A binder for this site on YjbR, a protein from Dokdonella fugitiva, faces two kinds of chemistry at once. It must cover exposed aromatic side chains, carried largely on loops, while accommodating the charged arginines on neighbouring strands.

The target sequence, which may represent a single domain, is: MGAMKRFHGGRQAALPPQPVLANLRKICAGLPESCEENAWVGVRWRVRQKTFAHVLMLDEGWPPAYAEASGLQGPACLITFRTVEKAFQPERFNAPPFFRPKWFPDIMGLELDDPIDWADVSELVRRSYLHLAPRKLAAMAC

The starting design, a 67-residue minibinder with two helices, is: MSEEDYSKEEKLEILIEQLRFALKEIRDIVQEYIDNGYDPKSVKQFLLYLLSRMEKTLERMIEVLKQ

Every complex described here is a model, and every binding outcome is a prediction drawn from such models, not a measurement. Each variant is made from, and compared with, the best design so far, called the template. Mutations always refer to the binder.

## Variant 1: F46Y

Phe46, on the binder's second helix, packs against target Trp40, Ala65 and Trp103, and F46Y adds a hydroxyl to its ring. The variant is level with the template by the score and is not kept. Tyr46 holds on to Ala65 and Trp103 but loses Trp40, while binder Tyr33 and Arg60 gain contacts with target Trp103 and Phe7, respectively. The position seems to accept either ring.

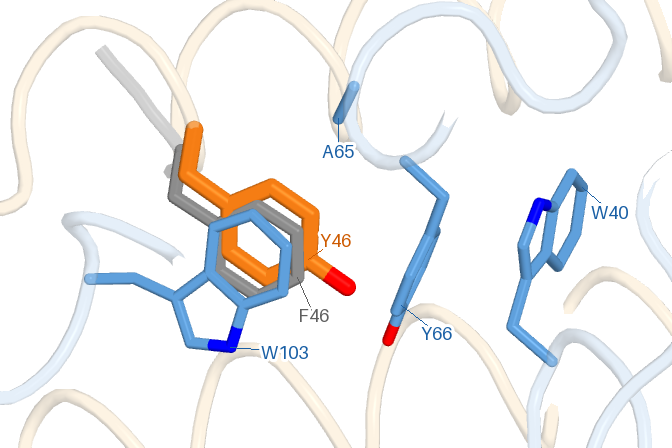
F46Y beside target Trp40, Ala65, Tyr66 and Trp103, with the old side chain in gray, the new one in orange and target residues in blue. Here and below, any dashes link polar atoms that lie close in one sampled model; a bond that most other predictions lack is treated as absent in the text.

## Variant 2: S42R/F46L

Binder Ser42 only grazes target Lys102 and Trp103. S42R enlarges it, while F46L removes the ring one helical turn away. By the score this pair is inferior, and the template stands. The model cannot place the variant reliably. A positive charge near Lys102 or the loss of aromatic packing could be responsible, but the two cannot be separated.

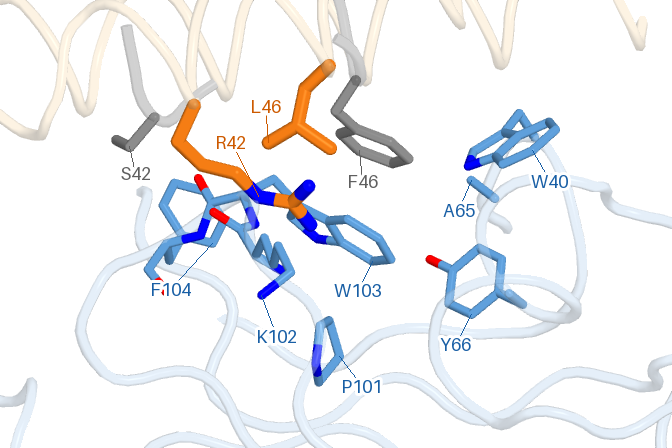
S42R/F46L laid onto the template's pose, near target Trp40, Ala65, Lys102 and Trp103.

## Variant 3: E17W/S42I

Glu17, on the binder's first helix, forms a salt bridge with target Arg11, and Ser42 sits at the edge of the interface. E17W/S42I makes both hydrophobic. The result is inferior by the score and is discarded. Again no dependable pose emerges. Tryptophan cannot replace the charge pair, and isoleucine may crowd position 42, so either could be at fault.

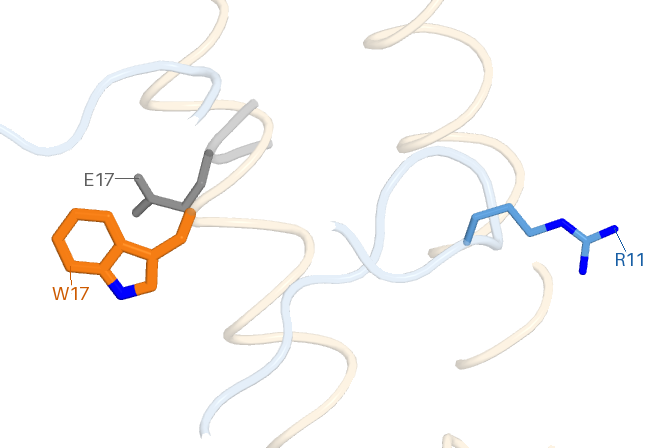
E17W with target Arg11.

## Variant 4: R27K

R27K exchanges one positive residue for another on the first helix, where binder Arg27 has no lasting contact with the target. The score is essentially unchanged, so arginine stays. Lys27 makes no steady contact either, which probably explains the indifference.

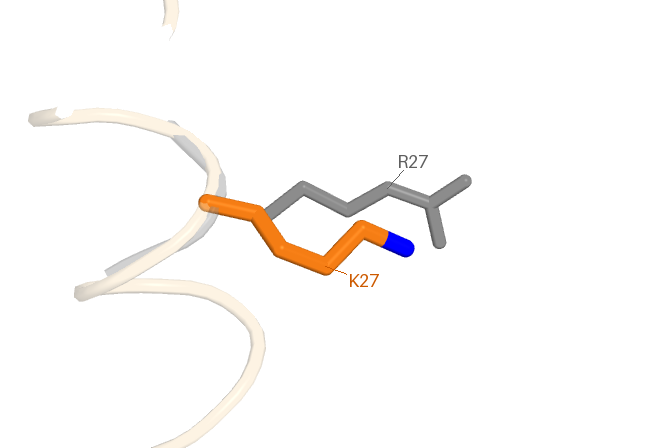
R27K, with no target residue near enough to draw.

## Variant 5: Y49D

Binder Tyr49, on the second helix, packs against target Trp40, Pro64 and Ala65. Y49D replaces this large ring with a short acid. The variant is far superior by the score and becomes the template.

Asp49 gives up Trp40 but still packs on Pro64 and Ala65, and it adds a hydrogen bond to the Ala65 backbone. Backbone NH groups near the start of a helix often lack partners, and a carboxylate suits them well, which plausibly accounts for the gain. Elsewhere, binder Arg60 meets target Phe7, and binder Ile29 leaves target Phe104.

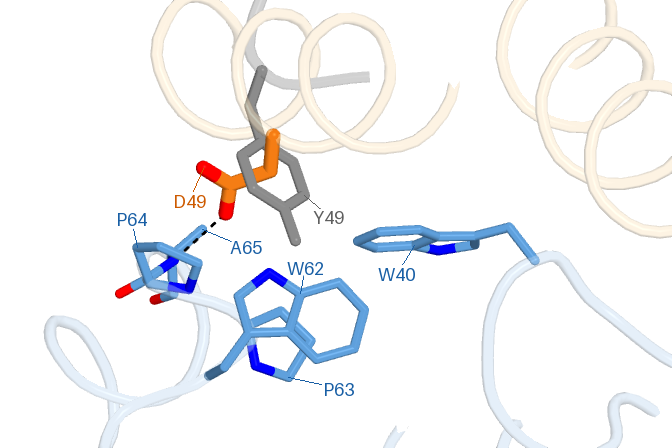
Y49D among target Trp40, Trp62, Pro63, Pro64 and Ala65.

## Variant 6: Y33G/D49E

Binder Tyr33, on the first helix, packs on target Trp103 and Phe104 and hydrogen-bonds to the Trp103 backbone. Y33G removes that side chain, while D49E lengthens the acid facing target Pro64 and Ala65. The combination proves inferior by the score and is dropped.

Glu49 preserves the contacts of aspartate, whereas Gly33 has no steady ones, although binder Ile29 returns to Phe104. Losing the tyrosine is the likelier cause, especially as glycine also tends to destabilize helices, but Y33G is not tested alone.

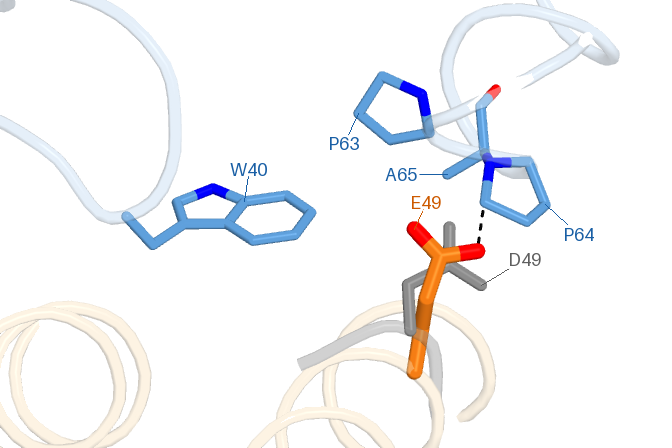
D49E beside target Trp40, Pro63, Pro64 and Ala65.

## Variant 7: R53Y

Binder Arg53, on the second helix, lies against target Trp40 and Trp62 and hydrogen-bonds to the backbones of target Arg11 and Trp40. R53Y puts an aromatic ring there. This variant is superior by the score, and the template now carries Y49D/R53Y.

Tyr53 keeps both tryptophan contacts without the hydrogen bonds. A broad, rigid ring may fit these indoles better than flexible arginine does. The gain comes even though, in this model, binder Asp49 loses its Pro64 contact and Ala65 bond, and binder Arg60 leaves target Gly9. Binder Ile29 regains target Phe104.

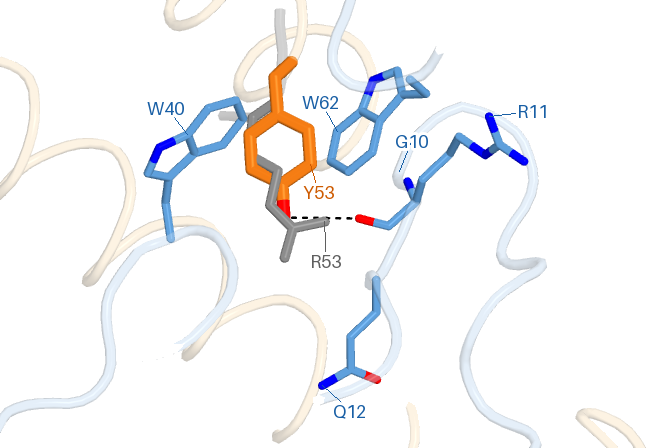
R53Y with target Arg11, Trp40 and Trp62.

## Variant 8: E25L/Y53L

Binder Glu25, on the first helix, packs on target Trp40 and forms a salt bridge with target Arg44, while Tyr53 covers target Trp40 and Trp62. E25L/Y53L turns both into leucine. By the score the variant is far inferior, and it is rejected. The model finds no trustworthy binding arrangement. Hydrophobicity alone apparently cannot replace both a charge pair and a ring, though each mutation's share is unknown.

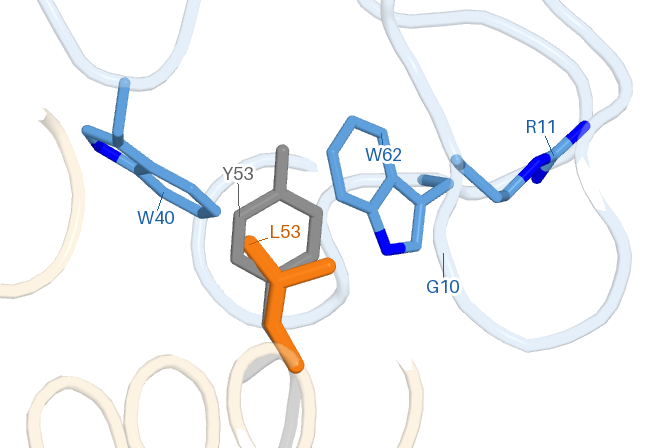
Y53L laid onto the template's pose, near target Arg11, Trp40 and Trp62.

## Variant 9: F46Y

F46Y returns on the current template, where binder Phe46 touches target Trp40, Ala65, Tyr66 and Trp103. The two designs are comparable by the score, and phenylalanine remains. Tyr46 hydrogen-bonds to Trp40 and Tyr66 but loses Ala65, and minor contacts come and go elsewhere. The new bonds may only repay the cost of taking a hydroxyl out of water.

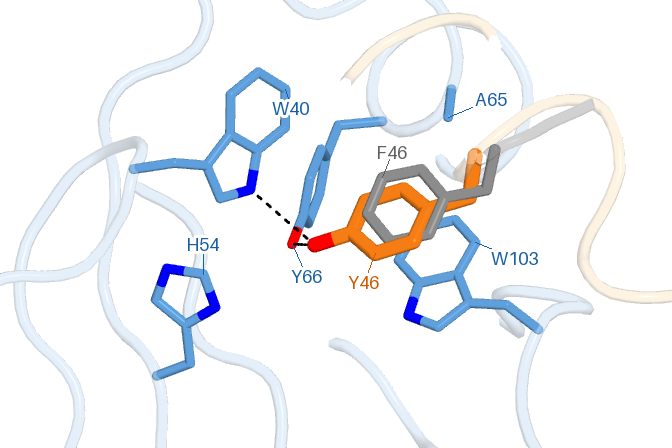
F46Y among target Trp40, Ala65, Tyr66 and Trp103.

## Variant 10: Q18K

Binder Gln18, on the first helix, brushes target Phe7, Gly10 and Arg11, and Q18K gives it a positive charge. The score hardly moves, and the mutation is left behind. Lys18 has no steady partner, suggesting that those light contacts contribute little in this template.

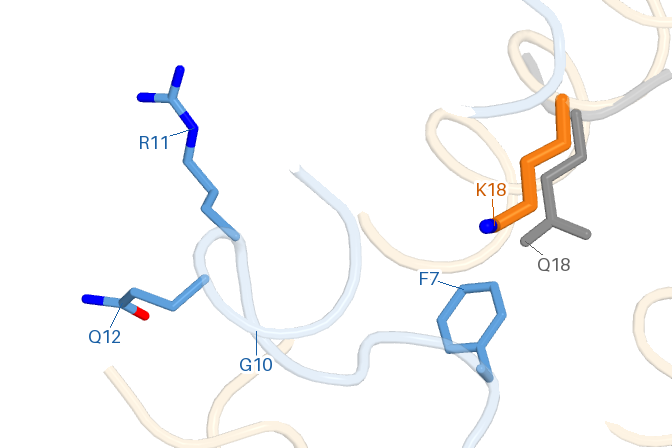
Q18K near target Phe7, Gly10, Arg11 and Gln12.

## Variant 11: Y6G

Y6G strips the ring from Tyr6, in the binder's N-terminal loop, which has no persistent target contact in this template. The variant ties by the score, so tyrosine is retained. Gly6 is equally detached, and there seems to be little here to lose.

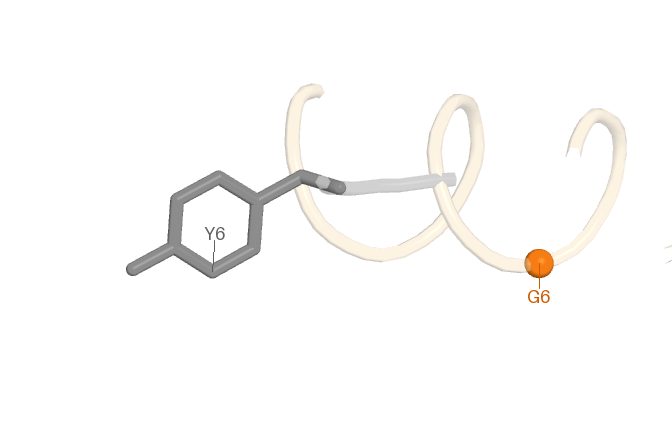
Y6G with the old binder laid onto the new pose and no target residue close enough to draw.

## Variant 12: F21L/L50V

Binder Phe21, on the first helix, packs on target Asn38, Ala39 and Trp40, and binder Leu50, on the second, also meets Trp40. F21L/L50V shrinks both while keeping them hydrophobic. The pair is superior by the score, and both mutations join the template.

Leu21 keeps Asn38 and Ala39 but trades Trp40 for target Met4, while Val50 stays on Trp40. Binder Tyr6, Glu17 and Asp49 gain contacts with target Lys5, Met4 and Pro64, respectively. Less bulk around Trp40 may let the surfaces settle together, but neither mutation can be credited alone.

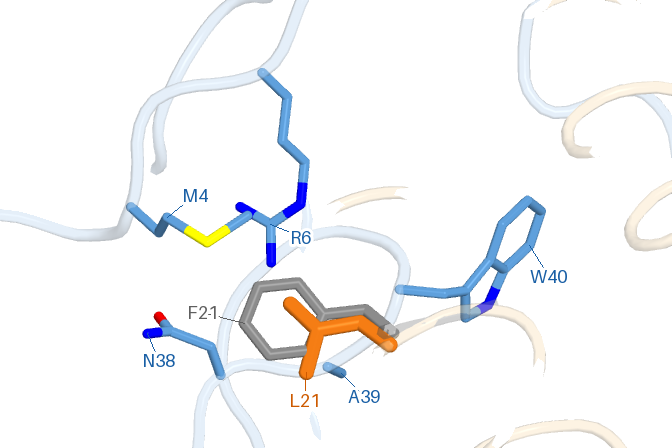
F21L with target Met4, Asn38, Ala39 and Trp40.

## Variant 13: E25Q

E25Q neutralizes binder Glu25, which packs on target Trp40 and pairs with target Arg44. The score shows no real difference, and glutamate stays. Gln25 keeps the packing without the salt bridge, so this charge appears dispensable, perhaps because binder Asp28 also engages Arg44.

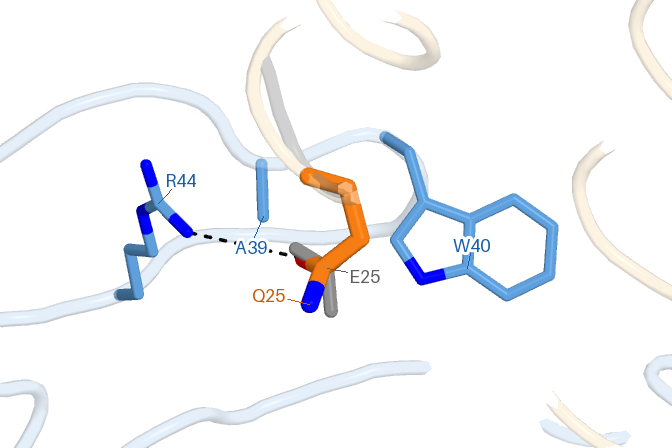
E25Q beside target Ala39, Trp40 and Arg44.

## Variant 14: D35E

Asp35, late in the binder's first helix, has no regular target partner, and D35E extends it by one carbon. The variant matches the template by the score and is not adopted. Glu35 finds no partner either, consistent with a position outside the interface.

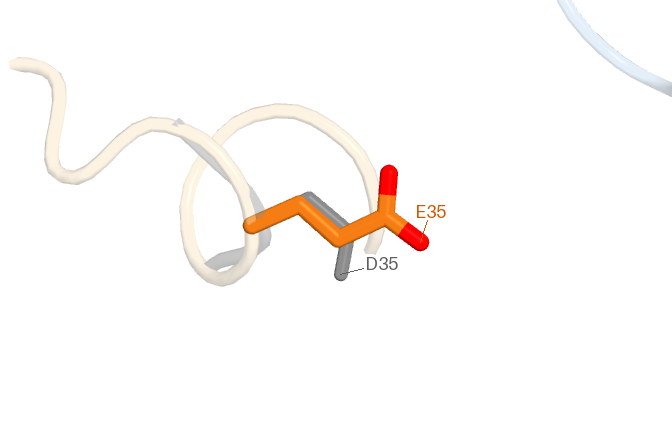
D35E, with no target residue within drawing range.

## Variant 15: M1L/S2H

At the binder's N-terminus, Met1 makes a backbone-to-backbone hydrogen bond with target Gln12, and Ser2 has no steady contact. M1L/S2H changes both side chains. The outcome is neutral by the score, leaving the template as it is. Leu1 keeps the bond, which needs no particular side chain, and His2 only skims target Arg11.

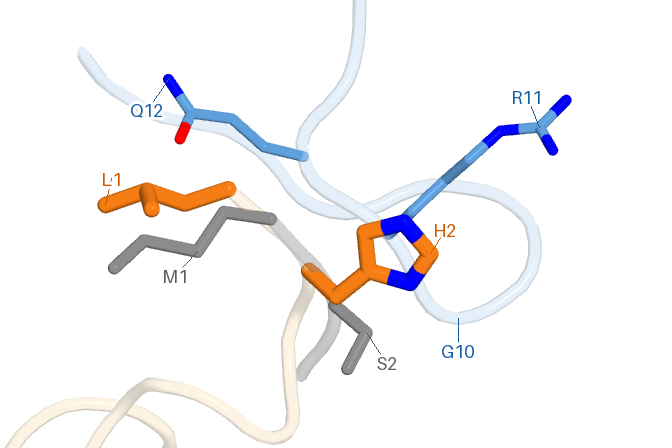
M1L/S2H near target Gly10, Arg11 and Gln12.

## Variant 16: Y53S

Y53S replaces the binder ring resting on target Trp40 and Trp62 with a small polar side chain. It is inferior by the score, and Tyr53 is kept. Ser53 reaches only Trp40, and the pose shifts: binder Tyr6 loses target Lys5 and Gln12, and binder Glu17 loses target Met4. The ring may therefore help hold the whole binder in position.

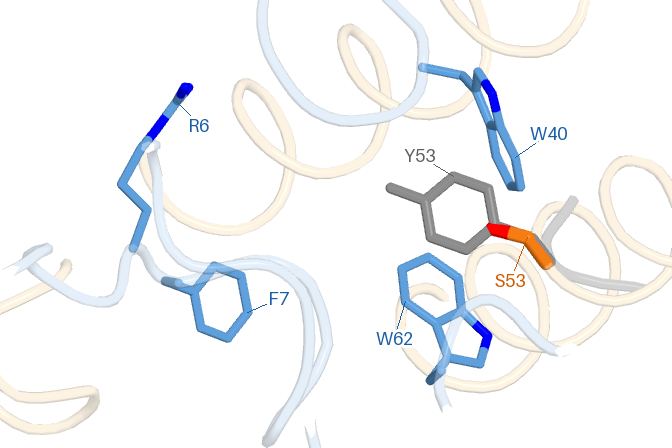
Y53S with target Arg6, Phe7, Trp40 and Trp62.

## Variant 17: K24Y

Binder Lys24, on the first helix, sits close to the like charges of target Arg44 and Arg46, and K24Y removes its charge. By the score the variant is on a par with the template and is not taken forward. Tyr24 makes only glancing contact with Arg44, while binder Arg27 now lies near target Arg46. One repulsion may simply replace another.

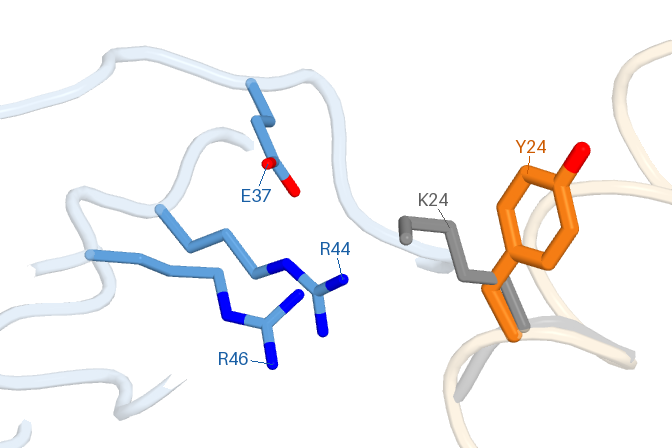
K24Y facing target Glu37, Arg44 and Arg46.

## Variant 18: Y53V

Y53V substitutes a compact, branched hydrophobe for binder Tyr53 against target Trp40 and Trp62. The score marks this variant as inferior, so the template is unchanged. Val53 still touches both tryptophans, so the contact partners alone do not explain the decline. Valine probably covers less of their surface, and it is also less suited to a helix.

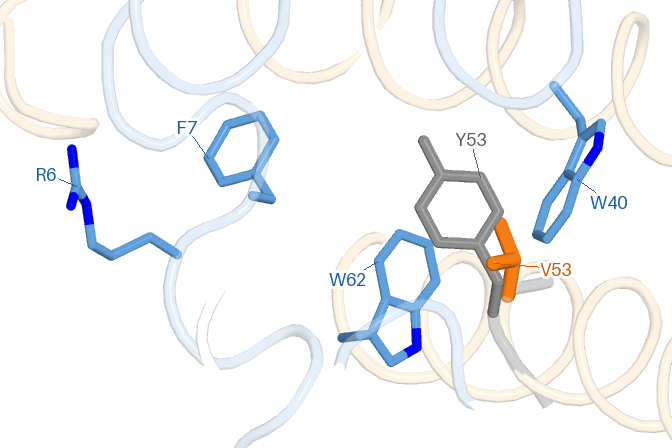
Y53V with target Arg6, Phe7, Trp40 and Trp62.

## Variant 19: D49E

Binder Asp49 packs on target Pro64 and, in this template, hydrogen-bonds to the target Ala65 backbone. D49E now lengthens it without a second mutation. The two acids are equivalent by the score, and aspartate stays. Glu49 keeps both interactions and adds packing on target Pro63 and Ala65. The shared carboxylate seems to matter more than its reach, which also points to Y33G as the problem in variant 6.

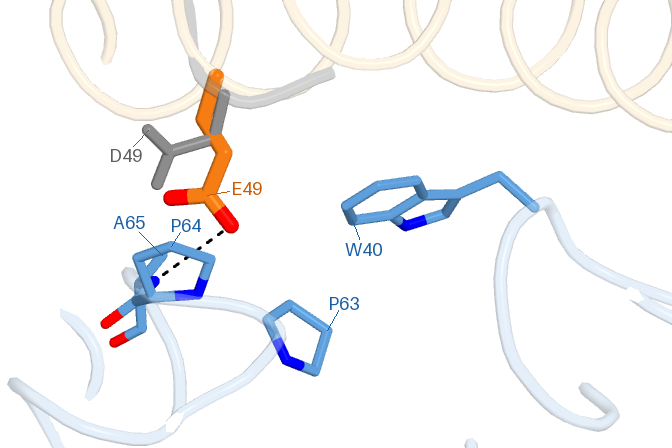
D49E beside target Trp40, Pro63, Pro64 and Ala65.

## What the predictions favor

The best design is variant 12, which carries F21L/Y49D/L50V/R53Y. It is far superior to the start by the score, and its interface is modelled with confidence.

Its sequence is: MSEEDYSKEEKLEILIEQLRLALKEIRDIVQEYIDNGYDPKSVKQFLLDVLSYMEKTLERMIEVLKQ

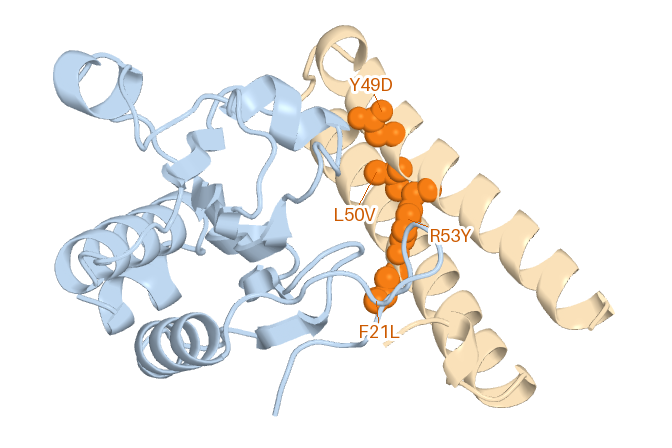
The whole final complex, with the target in pale blue, the binder in pale orange and side chains that differ from the start as orange spheres.

The largest predicted gain comes from an acid at binder position 49, facing target Pro64 and the Ala65 backbone. Aspartate is strongly favored over tyrosine there, and glutamate serves about as well. At position 53, against target Trp40 and Trp62, tyrosine is favored over arginine, serine and valine. Position 46 accepts phenylalanine or tyrosine between target Trp40 and Trp103, while the smaller hydrophobes Leu21 and Val50 are favored as a pair.

Binder Tyr33 appears important for covering target Trp103 and Phe104, with Tyr38 and Val43 packing on the same loop. Binder Glu25, Asp28 and Glu32 supply acids for target Arg44, Arg46 and Arg82, although the charge on Glu25 can be spared and the other two are untested. The substitutions tried at positions 1, 2, 6, 18, 24, 27 and 35 make little predicted difference.

The predictions argue against small side chains at position 53 and, on the evidence of paired mutations only, against removing the rings at 33 and 46, enlarging Ser42 or putting tryptophan at 17. They favor a binder that meets the target's tryptophans with well-placed rings and modest aliphatic groups, and offers a carboxylate to the backbone at target Ala65.